# Mutating a nanobody against the EthD protein

The site on ethyl tert-butyl ether degradation protein EthD, from Pseudomonadota, posed a mixed chemical problem. Hydrophobic side chains lay among charged residues and loop backbone, so a binder had to cover nonpolar surface while satisfying nearby polar groups. All structures, and every gain or loss reported here, were computed rather than measured.

Target: MINLTVLYPQPDDVEKFESDYADHIKLFHKRTGLPNDVKPYTVTRFAHGPQGKPPYYLMFSMPFDSAEALELAMTSPGMQAVAADVNRISTWGAPTVLIGQSD

Starting nanobody: EVQLQASGGGFVQPGGSLRLSCAASGATSSVFFTGWFRQAPGKEREFVSAINASSSSLHYYADSVKGRFTISRDNSKNTVYLQMNSLRAEDTATYYCAWNLLDRSGDYSWYWGQGTQVTVSS

Here is the predicted structure of the unmutated complex.
Amino acid sequence: MINLTVLYPQPDDVEKFESDYADHIKLFHKRTGLPNDVKPYTVTRFAHGPQGKPPYYLMFSMPFDSAEALELAMTSPGMQAVAADVNRISTWGAPTVLIGQSD
Amino acid sequence: EVQLQASGGGFVQPGGSLRLSCAASGATSSVFFTGWFRQAPGKEREFVSAINASSSSLHYYADSVKGRFTISRDNSKNTVYLQMNSLRAEDTATYYCAWNLLDRSGDYSWYWGQGTQVTVSS
């Protein structure tokens, strides 16, 4: 399983970040044509870490069966626009984008 | 052009089962999801289930059908199936299979084929 993961740093204004993130997810569903209840991704919010506030607030993860499947999805103009929008909403630091393999 | 043909509909008693099939021809590598929608008389067409064209682990169901319906794909036959169990009267509808295809504007859009009638009579 190949995972496309985006980690967002802790925002100074959580309400503004959540509003921007909601618009980002609406863009995803617009460009993919997927109904709002079809979510090929997971979203994790980090409340606490063992050493206080963690370095990331939100993690987006979308799994693919192979690197080829991920590459094909990311070549579409719609998915590229969604990927570019990450920079608009991550105003409290650069987002971290990772491509990982999970067992 | 993509052509989608849904089959396997019919008449069944409540609690019964049906298996729908969707055969596609003219398909391209632009398919993102394959899915099922349904439309009851006087109602809007609604989402039922979808499966990712490249990943069978990415499959989804409307809340009204979770636990009762199962979507699957056989790539060797270019066919998607919908196993419908524990059918209820509210499942009565025309069922459409659909492909989520990349259009010329760069967005994915749903394209529907000919539907198949499912009738659950109490």

Residues are numbered sequentially along each chain, without an antibody numbering scheme. Each mutant was compared with the working design, the best-ranked sequence up to that point, beginning with the starting nanobody.

## F32Y/N100D/L102S

F32Y/N100D/L102S ranked worse than the starting design. F32 in CDR1 had packed against target T32, while in CDR3, N100 had hydrogen-bonded to the T32 backbone and L102 had rested on target S76. The mutant had no reliable pose, so the cost of these more polar side chains could not be apportioned.

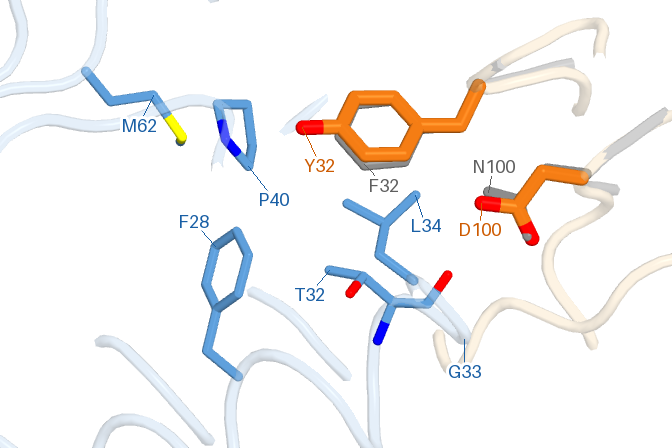
F32Y and N100D overlaid on the earlier pose near target T32, G33 and L34, with old side chains gray, new ones orange and target residues blue. Here and below, any dashes link polar atoms that lie close in one sampled model; the text counts only contacts that most of the models share.

## S54T/L58F/D107L

With S54T/L58F/D107L, the modelled interface deteriorated. In CDR2, S54 had grazed target D65 and A69, and L58 had packed on target P63. Leucine could not reproduce the salt bridge from CDR3 residue D107 to target R31, a plausible cost, although the mutant's placement was uncertain.

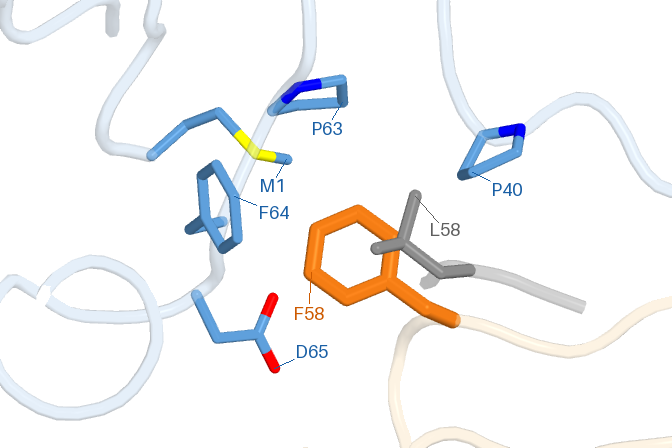
L58F near target M1, P40 and P63.

## S56P/S57H

S56P/S57H came out ahead in the prediction and became the working design. Both CDR2 serines had only brushed the target. P56 made no persistent contact and H57 just reached target M1, so the contacts did not explain the gain. Proline may have stiffened the loop.

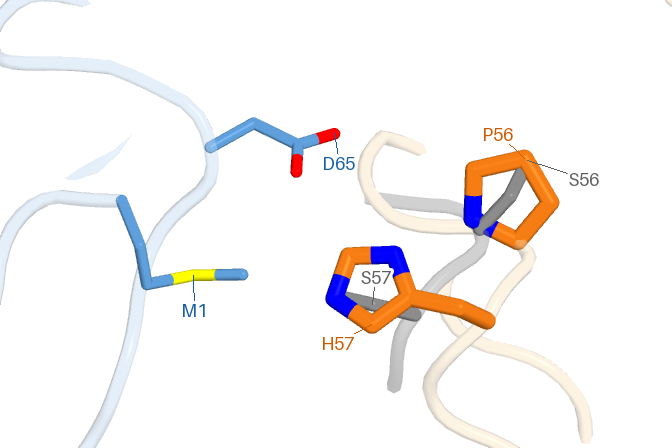
S56P and S57H near target M1 and D65.

## F33V/W110D

F33V/W110D underperformed badly in silico and gave no dependable pose. F33 in CDR1 had covered target L34, V38 and P40, and W110 in CDR3 had hydrogen-bonded to the backbone of target G33. Valine offered less nonpolar surface, and aspartate lacked the indole's hydrogen-bond donor; either could have mattered.

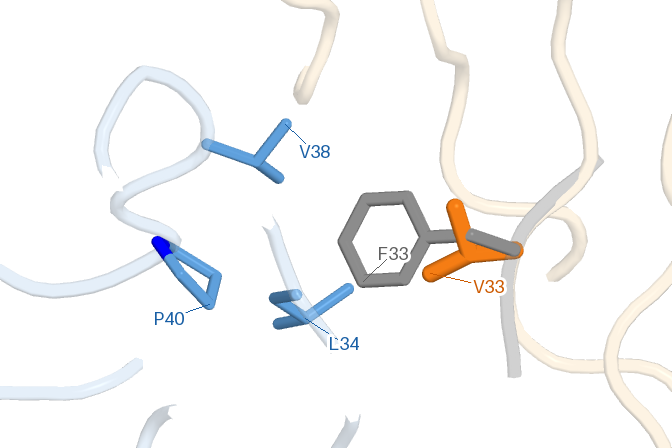
F33V overlaid on the earlier pose beside target L34, V38 and P40.

## S54D/G106Y

The S54D/G106Y mutant ranked worse and could not be placed with confidence. G106 in CDR3 had formed a backbone-to-backbone hydrogen bond with target G78, a close approach that tyrosine may have hindered. S54D also put a negative charge where serine had skimmed target D65.

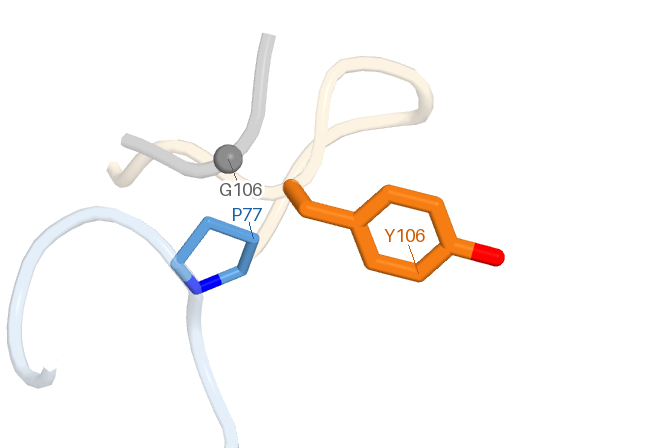
G106Y overlaid on the earlier pose near target P77.

## S54H/D107Y

S54H/D107Y came out far behind in the prediction. Tyrosine removed the charge that had paired with target R31, and histidine added bulk near target D65. Without a credible pose, neither effect could be confirmed.

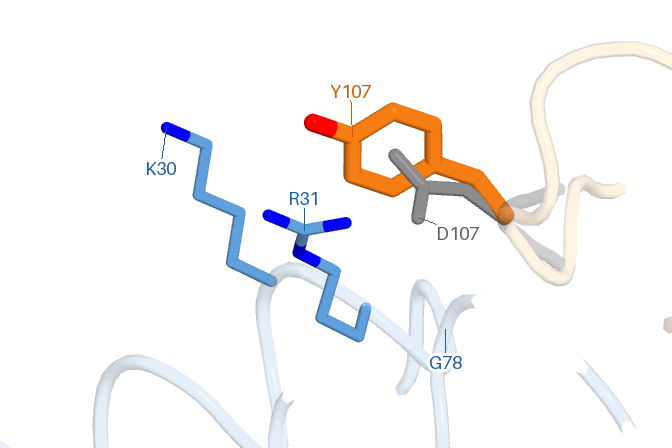
D107Y near target K30, R31 and G78.

## H57F/N100T/L102F

The modelled interface deteriorated sharply with H57F/N100T/L102F, and the pose was unresolved. H57 had been marginal to target M1, whereas L102 had packed on target S76. The shorter threonine may have been unable to preserve N100's hydrogen bond to the target T32 backbone.

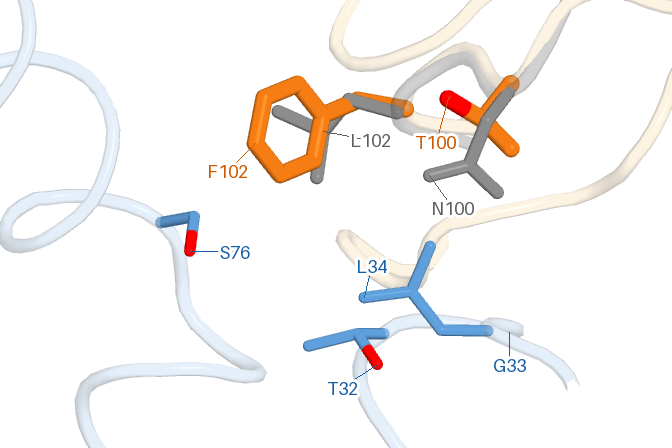
N100T and L102F near target T32, G33 and S76.

## S55K/D107Y

S55K/D107Y underperformed in silico. Lysine in CDR2 could in principle have paired with target D65, which S55 had touched lightly, but no trustworthy pose emerged to show this. The mutant again gave up the charge opposite target R31.

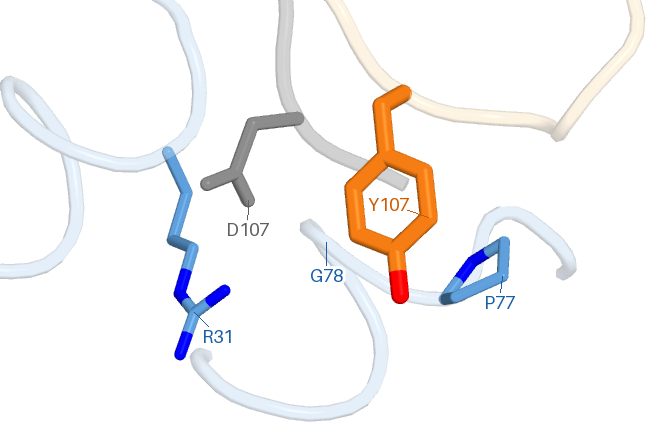
D107Y beside target R31, P77 and G78.

## F32N/A50D

F32N/A50D ranked far worse, with no well-defined pose. F32 had packed on target T32 and L34, which a small polar amide would probably cover poorly. A50 in CDR2 had made no stable contact, so any effect of the added charge may have been indirect.

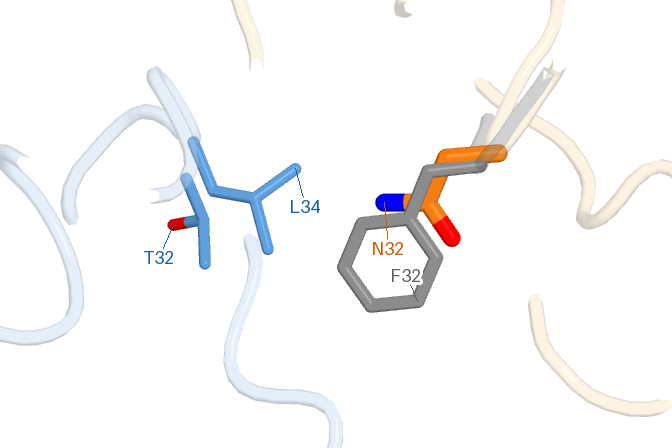
F32N overlaid on the earlier pose beside target T32 and L34.

## F32W/F33M

With F32W/F33M, the modelled interface improved, and both mutations were carried forward. W32 retained target T32 and L34 and also reached P40. M33 kept target V38 and P40 but released L34. A larger ring beside a flexible chain plausibly fitted this nonpolar patch better, though neither mutation was tested alone.

Elsewhere, S54 gained a hydrogen bond to target D65, and L102 shifted from target S76 to L72. L58 lost its packing on target P63, and G106 its hydrogen bond to target G78.

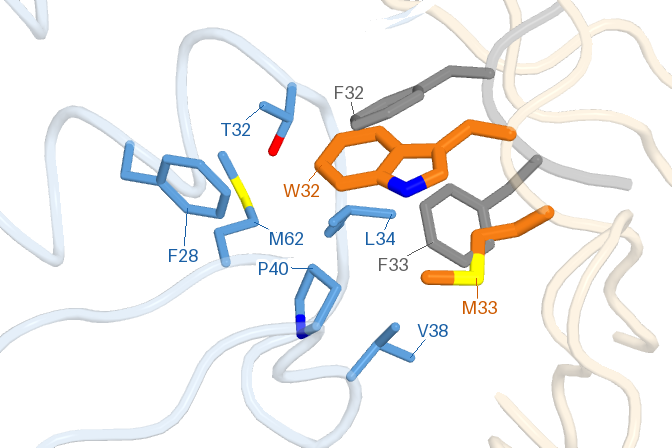
F32W and F33M among target T32, L34, V38 and P40.

## S54A/G106L

S54A/G106L came out behind the new working design in the prediction. Alanine still packed on target D65 but lost the hydrogen bond, while L106, like glycine, only grazed target S76 and P77. New packing of binder L102 on target A73 and binder R104 on target L72 did not rescue the mutant.

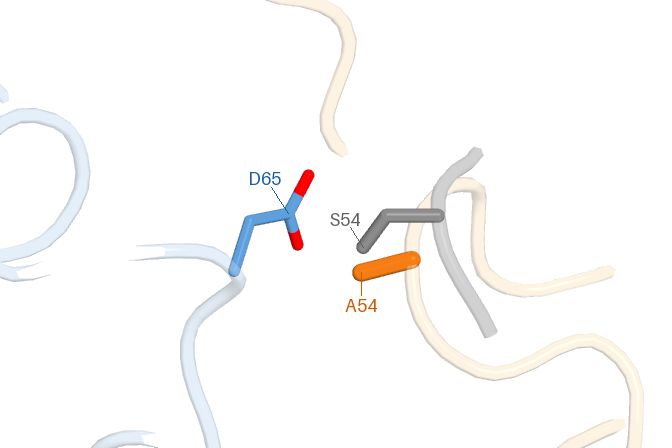
S54A beside target D65.

## L58Y/G106Q/D107Y

L58Y/G106Q/D107Y ranked worse, although it added packing. Y58 lay against target M1 and P63, Q106 against target P77, and Y107 against P77 and G78. D107's salt bridge to target R31 and hydrogen bond to the G78 backbone both disappeared, suggesting that these polar contacts were worth more than the extra coverage.

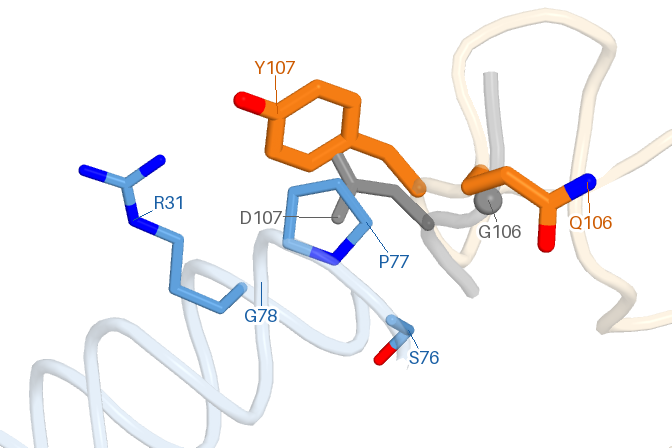
G106Q and D107Y near target R31, P77 and G78.

## W32Y/L58M/S105D

The W32Y/L58M/S105D mutant underperformed in silico. Y32 maintained none of tryptophan's contacts with target T32, L34 and P40, a likely cost even though M58 packed on target P63. In CDR3, D105 lost serine's faint contact with target P77, and D107 lost its hydrogen bond to target G78.

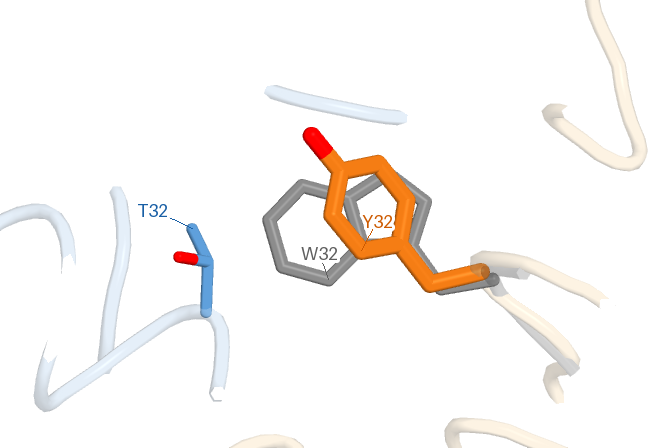
W32Y near target T32, with the old binder overlaid on the new pose.

## N100P/G106S

N100P/G106S caused a large deterioration in the modelled interface and left the pose uncertain. Proline had no donor to replace N100's hydrogen bond to the target T32 backbone and may have distorted CDR3. G106 had been only lightly in touch with target S76 and P77, but its flexibility could also have mattered.

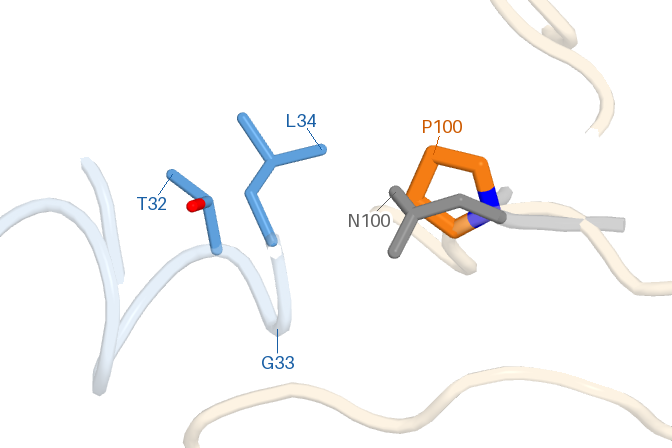
N100P near target T32, G33 and L34.

## S105Y/Y108F

S105Y/Y108F came out behind in the prediction. Y105 found no lasting contact where serine had brushed target P77. F108 in CDR3 kept target T32 and A73, adding S76 and a backbone hydrogen bond to target R31. Binder Y60 and D107 gained packing, but S54 lost its hydrogen bond to target D65 and L102 left target L72. This mixed exchange gave no clear explanation.

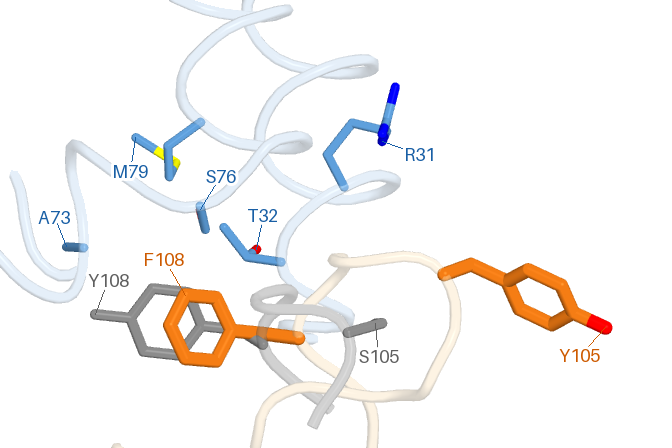
S105Y and Y108F near target R31, T32, A73 and S76.

## S54G/H57S/L102P

S54G/H57S/L102P outperformed the working design in silico and replaced it. G54 gave up the hydrogen bond and packing on target D65, so that bond was evidently dispensable here. Position 57, restored to serine, still had no regular contact. P102 preserved packing on target L72, while Y108 moved from target T32 to S76. The contacts did not account for the gain, which may have reflected loop conformation.

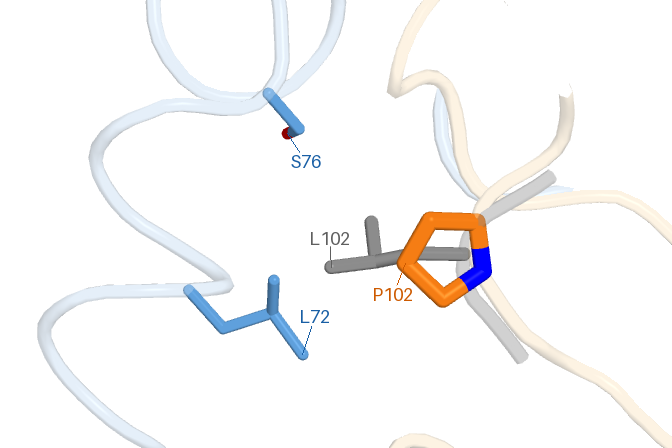
L102P beside target L72 and S76.

## The final design and what the target favored

The best design overall carried F32W/F33M/S54G/S56P/L102P. It ranked far better than the start, and its interface was predicted with moderate confidence.

Final nanobody: EVQLQASGGGFVQPGGSLRLSCAASGATSSVWMTGWFRQAPGKEREFVSAINAGSPSLHYYADSVKGRFTISRDNSKNTVYLQMNSLRAEDTATYYCAWNLPDRSGDYSWYWGQGTQVTVSS

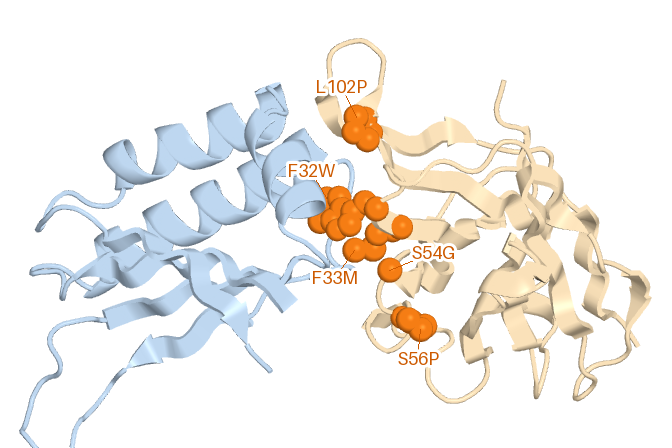
The final complex, with the target pale blue, the binder pale orange and side chains that differ from the start as orange spheres.

Because mutations came in groups, individual preferences remain inferences. The predictions favored large nonpolar side chains in CDR1, with W32 and M33 covering target T32, L34, V38 and P40. Unmutated framework residues F37, F47 and Y60 extended that packing along the target loop from P35 to K39.

In CDR3, they favored an acid at 107 facing target R31, and hydrogen bonds from N100 and W110 to the backbone of target T32 and G33. P102 and Y108 packed around target L72, A73 and S76. CDR2 accommodated glycine at 54 and proline at 56, while S55 hydrogen-bonded to target D65.

The predictions argued against replacing N100 or D107, placing tyrosine or asparagine at 32, and enlarging positions 54, 58, 105 or 106. Every mutant containing such a change ranked worse, even those that gained packing.